The target is the UPF0145 protein RHOS4_20440 from Rhodobacterales: MIVTTTPNIEGYQIATYHGIVTGEAILGANVIRDLFAGITDFIGGRSGAYEKELGRARETALSEMEEAARAKGANAVVGVDLDYEVINNMLMVSASGTAVTIA

The starting design is a helical minibinder of 87 residues: SEEEKRVELILKLFRKRMLKMLGKNPEGMSDEEMGKEIKKGADNREISVEMIFEVLKDLLKFLPWGHGFEDEVIRENAEDIYDDMMQ

Backbone model:
């Protein structure tokens, strides 16, 4: 499945619009500590925990969005956007896009 | 990566802000030099949880999600960072 931030895919036409699809992933409040872990390691270097956890959350959100698009019969998702929100003191990563069939 | 570069900048700003609160000039210091001076401050009991908390609040403003945490949660994270420094 093609997943892109652009509204179109060069060389293809949109044959069907299947609607909006989303996916989400939650990180705990420890994201602050994970981000600043390099402060406590300023003598010894950084663990990269924040980057790894954020990357995994993005992958989860995108994967859930793709599954939702596939369930609608789409072969692509266009106009993809990633957003970050804090809900109940937890960081949520969300993906949204428009599920389409391209030809 | 862009996220790694953003993290490095935020950590550099944290170090600079901490040094300024300790009455030191961070200009011209390497990351290692700044870390050593902060460690000296911690060993001398010159760093407090409140100092860390205030710097965290300032720096979270540079993140798209940094406005959503309550002060109590930020302070709890500052306490964890403080505890790590004192080891």

The site comprises a largely hydrophobic stretch of the target, mostly helical, from A29 to F42, the helix bearing Y50, and the strand residues V86 and L91 with the loop residue N89 between them. The binder meets it with helices 1, 3 and 4 and the loop joining the last two.

All structures and binding outcomes here come from computational prediction, and none has been measured. Each mutant is built on the baseline, the best design so far, and its substitutions are kept only if it improves on that design. Substituted residues belong to the binder, and the partners they contact belong to the target.

## Positions 3 and 14

After E3→I/F14→L, the binder is predicted to hold the target more loosely than the baseline does. In helix 1, E3 hydrogen-bonds to the target's Y50, which isoleucine's side chain cannot do, and F14 lies against F36 and I39. The mutant has no reliable pose, so its contacts cannot explain the loss.

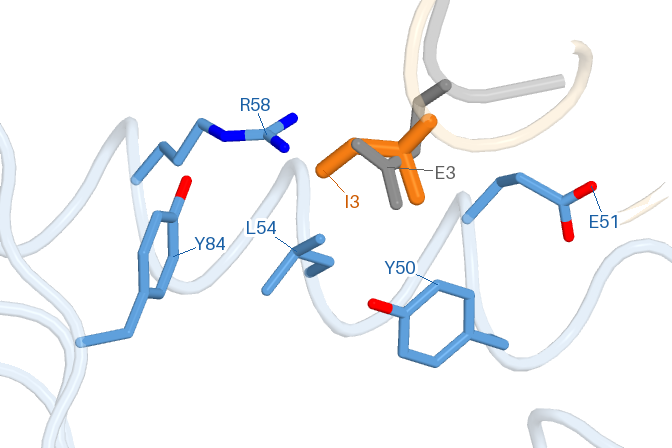
E3→I, overlaid on the earlier pose near target Y50, E51 and L54, with the old side chain gray, the new one orange and target residues blue. Each close-up shows one of several predicted models, with close polar atoms joined by dashes; the text follows the consensus of the predictions, so the two can differ.

## Position 60

Introducing L60→I decreases the predicted affinity. Leucine in helix 3 rests on the target's I32, whereas isoleucine only grazes F36, and the binder's L59 and W65 lose contacts too. Branching nearer the backbone probably fits this spot less well.

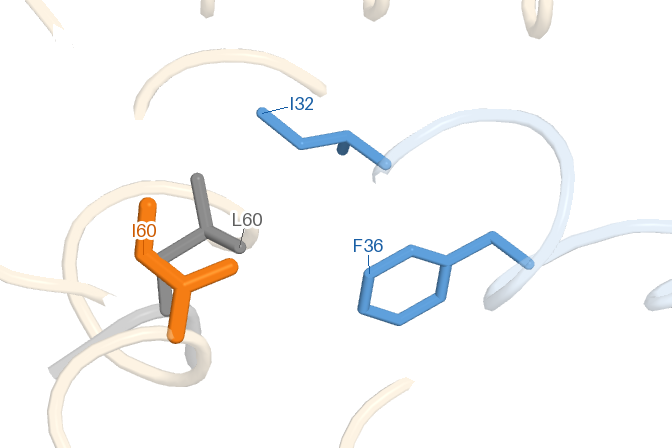
L60→I beside target I32 and F36.

## Position 11

L11→R yields a stronger predicted binder, which becomes the baseline. Leucine in helix 1 contacts the target's F36, I39 and R46. Arginine lies along L35 and I39, hydrogen-bonds to the L35 backbone and forms a salt bridge with E51. The position appears to suit a long side chain with a greasy stem and a positive tip.

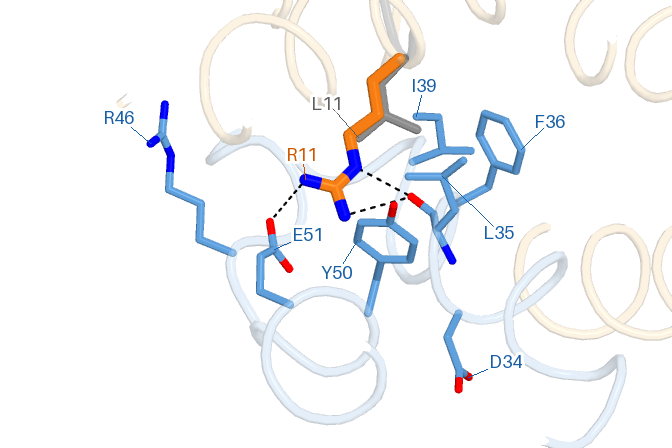
L11→R among target L35, I39 and E51.

## Positions 11 and 77

When R11→K/N77→S is introduced, the modelled complex is weaker. Lysine keeps the salt bridge to the target's E51 but loses the hydrogen bond to L35. In helix 4, serine still touches I32 but lacks asparagine's bonds to the A29 and R33 backbone. Either loss could be responsible.

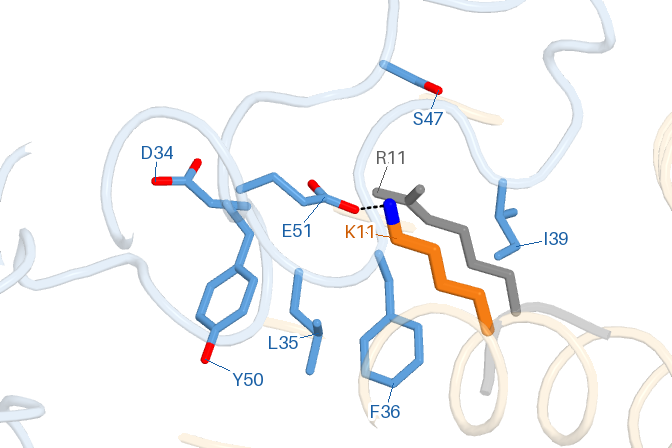
R11→K near target L35, I39 and E51.

## Positions 56 and 70

The prediction for L56→V/E70→D suggests better binding, and both substitutions join the baseline. Valine in helix 3 keeps the target's F36 and gives up I32, while aspartate in the loop preserves glutamate's hydrogen bonds to N89. With no new contact, the reason for the gain is unclear.

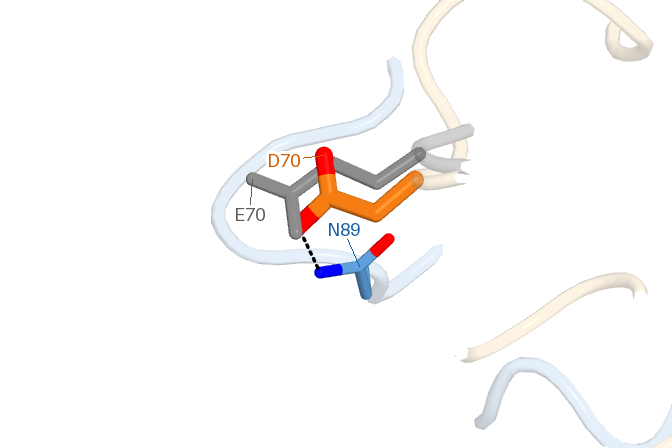
E70→D beside target N89.

## Positions 14 and 73

Following F14→M/V73→W, predicted binding is greatly reduced. Methionine retains the target's F36 and I39, and tryptophan in helix 4 adds A29 and I32 to valine's contact with N89. However, the pose shifts and the binder's R11 loses its salt bridge, possibly because the large ring crowds the interface.

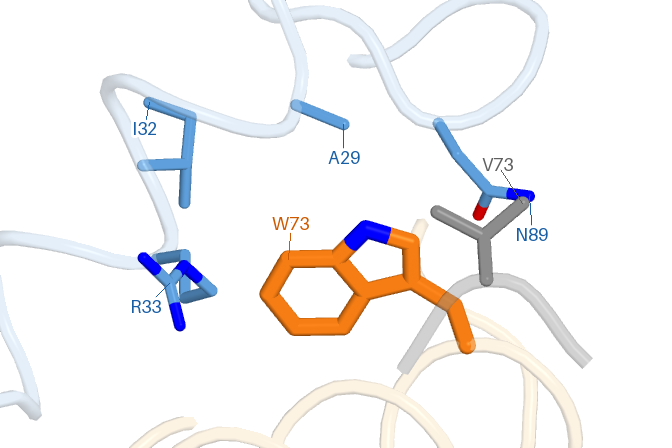
V73→W among target A29, I32 and N89.

## Positions 79 and 80

With E79→K/D80→F, the binder is expected to grip the target more tightly, and this mutant becomes the baseline. Position 79 in helix 4 makes no lasting contact as either residue. Phenylalanine gives up aspartate's salt bridge but stays against the target's R33. Aromatic rings pair well with arginine, although the altered charge of the helix may also contribute.

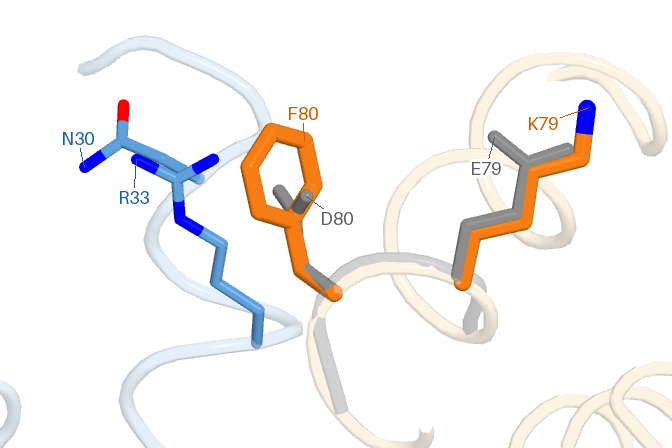
E79→K/D80→F with target N30 and R33.

## Positions 63 and 81

Introducing L63→Y/I81→L lowers the computed affinity. Tyrosine in the loop meets the target's L35 more fully than leucine did, and position 81 keeps R33 and F36. The binder's P64 and W65 lose Y84 and V31 respectively, so the added bulk may displace the loop.

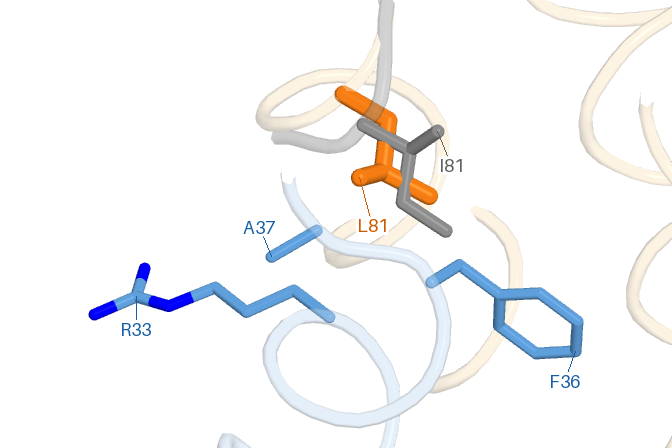
I81→L beside target R33 and F36.

## Positions 60 and 69

L60→Y/F69→A gives a much weaker predicted binder. Tyrosine only brushes the target's I32 and F36. F69 spans A29, I32, V86 and N89, whereas alanine scarcely reaches V86, and the binder's D70 loses its bonds to N89. The ring plausibly braces the loop, though the two effects are not separated.

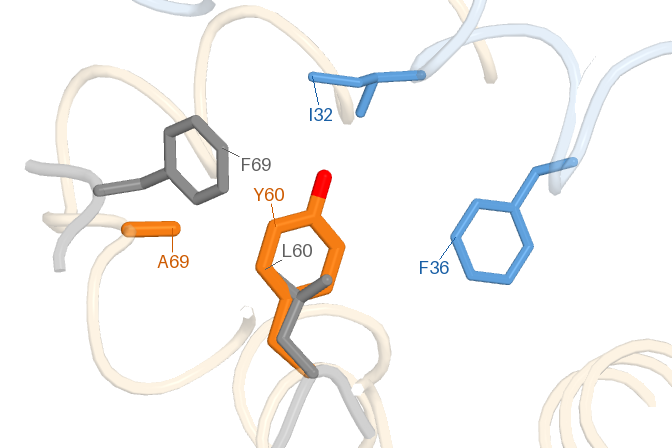
L60→Y/F69→A near target I32 and F36, with the old binder overlaid on the new pose.

## Position 70

With D70→L, the predicted complex is weaker. Leucine still touches the target's N89, but both the side-chain and backbone hydrogen bonds disappear, as does the contact from the binder's F69. The asparagine seems to need a polar partner.

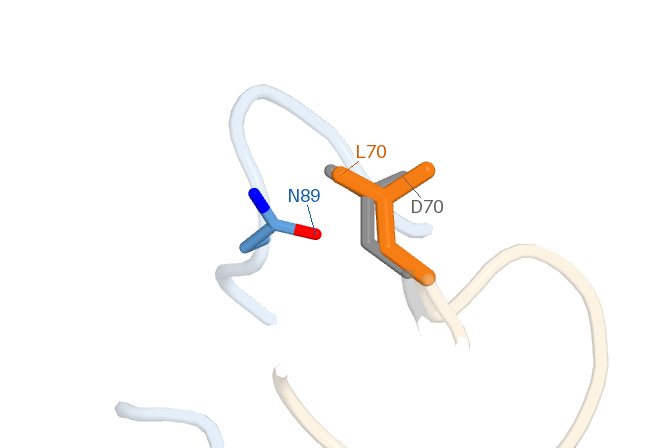
D70→L beside target N89.

## Positions 74 and 81

Modelling I74→L/I81→M suggests poorer binding. In helix 4, position 74 remains marginal to the target's I32, and methionine keeps R33 and F36. The binder's D84 loses its hydrogen bond to the G38 backbone, but R11 gains one to D34, so the contacts offer no clear explanation.

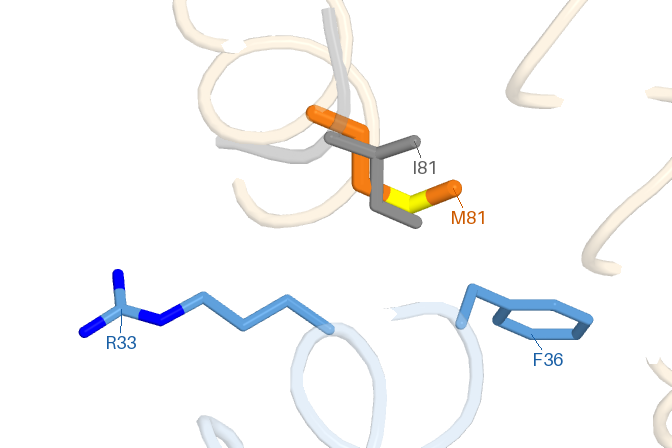
I81→M beside target R33 and F36.

## Position 56

Following V56→L, predicted binding is reduced, although leucine regains the target's I32 alongside F36. This reversal isolates one of the earlier paired substitutions and shows that valine is favored here, perhaps because it lets the helix settle better.

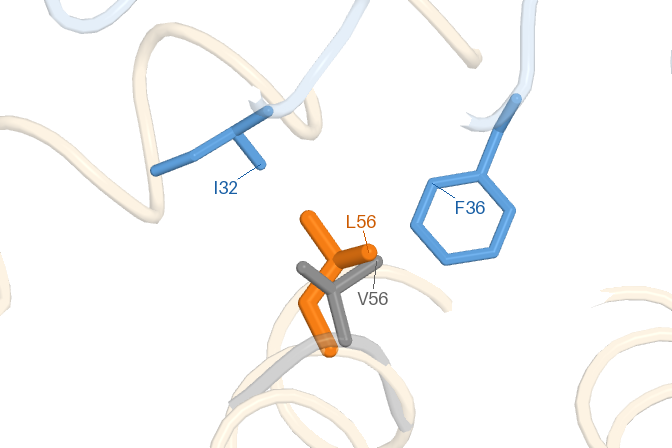
V56→L beside target I32 and F36.

## Positions 39 and 70

After K39→I/D70→A, the modelled binder holds on far more loosely than the baseline. Isoleucine in helix 2 firms up a faint contact with the target's T40. Alanine retains only the backbone hydrogen bond to N89. This agrees with a need for a polar side chain at 70, though K39→I may share the cost.

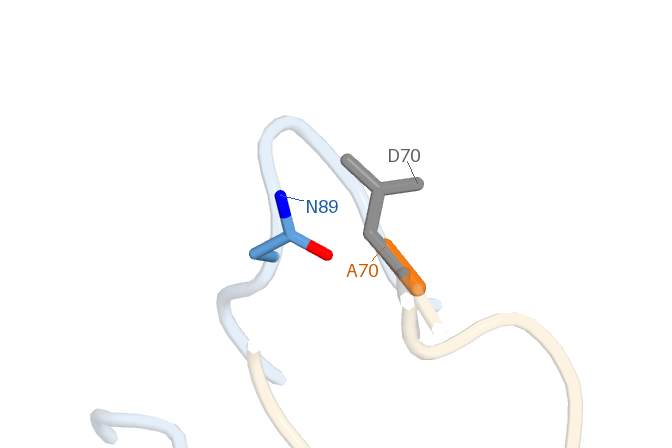
D70→A beside target N89.

## Positions 63 and 65

Introducing L63→G/W65→M sharply decreases the predicted affinity. W65 fills a pocket of target V31, I32, L35, Y50, Y84 and L91 and hydrogen-bonds to Y50, while methionine reaches only V31 and L91. Glycine drops a slight contact with L35 and may loosen the loop, but the underfilled pocket is the likelier cause.

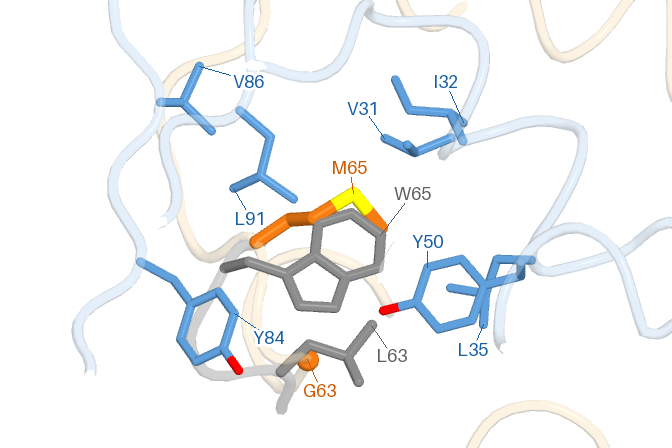
L63→G/W65→M with target V31, L35, Y50 and L91.

## Positions 31 and 84

D31→Y/D84→Y produces a far weaker predicted binder. Position 31 in helix 2 goes from no stable contact to grazing the target's I39. At 84 in helix 4, tyrosine lies against D41 and forfeits aspartate's hydrogen bond to the G38 backbone. These new contacts apparently do not compensate.

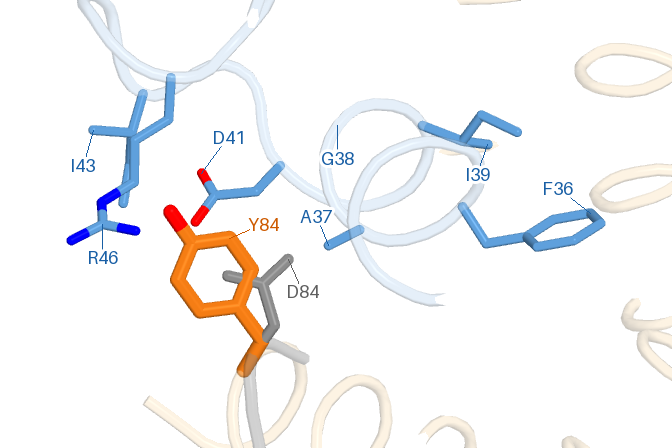
D84→Y near target G38 and D41.

## Position 84

When D84→E is introduced, the computed complex is weaker. Glutamate keeps the bond to the target's G38 backbone and adds contact with A37, so the contacts do not account for the decline. The longer chain may be costlier to hold in place.

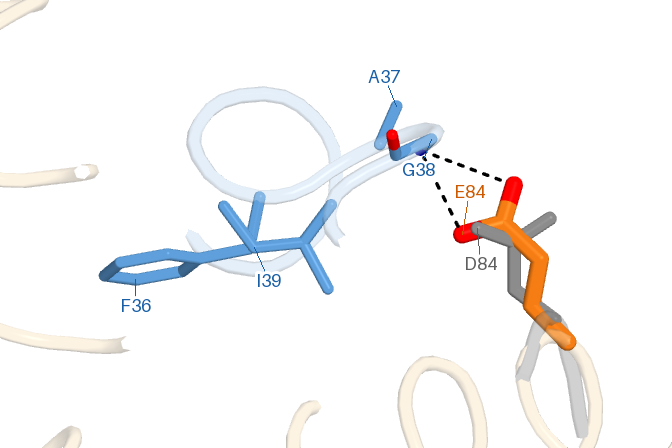
D84→E near target A37 and G38.

## Positions 59 and 80

The model of L59→V/F80→H suggests poorer binding. Valine in helix 3 loses the target's F36 and only skims I39, while histidine stays on R33. The pose shifts, bringing the binder's E4 near the like-charged E51 and breaking R11's salt bridge. Lost support for F36 is one possible trigger.

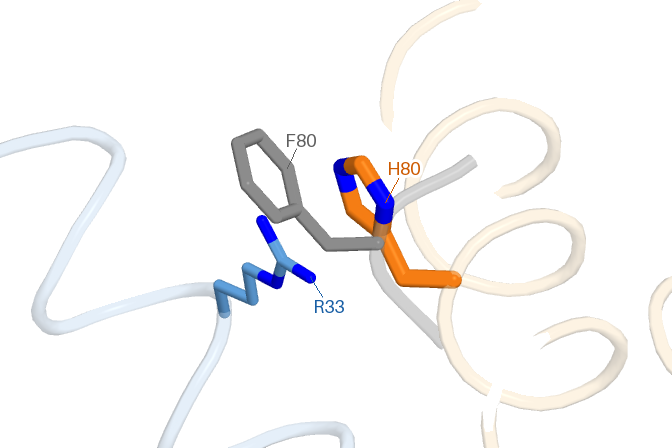
F80→H beside target R33.

## Positions 65 and 77

Following W65→F/N77→D, predicted binding falls steeply. Phenylalanine stays in the pocket and adds the target's V86, but loses I32, L35 and the hydrogen bond to Y50. Aspartate trades the backbone bonds to A29 and R33 for a hydrogen bond to N30 and a salt bridge with R33. The binder's R11 also parts from E51, and neither substitution can be blamed alone.

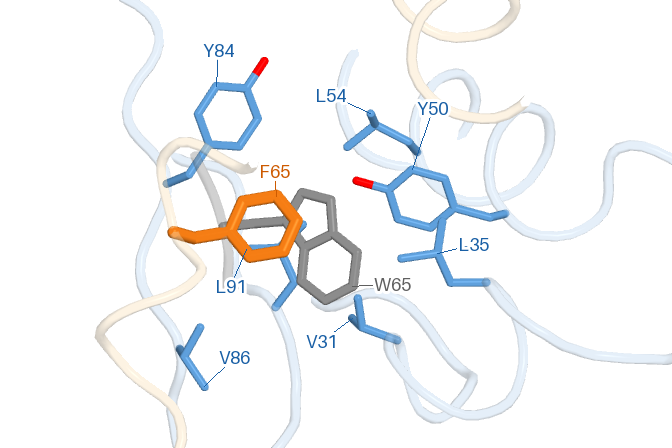
W65→F among target V31, L35, Y50 and Y84.

## The final design and its target

The best design carries L11→R/L56→V/E70→D/E79→K/D80→F and is predicted to bind far better than the start, with a confidently modelled interface: SEEEKRVELIRKLFRKRMLKMLGKNPEGMSDEEMGKEIKKGADNREISVEMIFEVVKDLLKFLPWGHGFDDEVIRENAKFIYDDMMQ

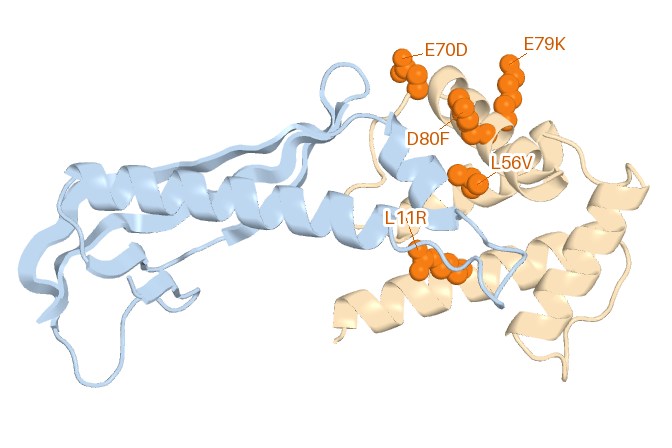
The final complex, with the target pale blue, the binder pale orange and side chains that differ from the start as orange spheres.

The predictions favor a hydrophobic center built on the binder's W65 and F69, which cover the target's surface from I32 and L35 across to the strands. Binder I10, F14, V56, L59 and I81 surround the target's F36, and L60 covers I32. Shape matters here, with valine preferred to leucine at 56 and leucine to isoleucine at 60.

Around this center, the models favor well-placed polar groups: binder R11 for the target's E51 and L35 backbone, D70 for N89, N77 for the A29 and R33 backbone, and the short D84 for the G38 backbone. Phenylalanine at 80, accompanied by K79, is favored over an acid opposite R33. The support for W65, F69, N77 and F80 comes only from paired substitutions.

The predictions argue against shrinking the loop aromatics, making position 70 nonpolar, lengthening 84 and, less certainly, adding bulk at 63 or 73. On this target, an extra contact often accompanies weaker predicted binding, so fit appears to matter more than the area touched.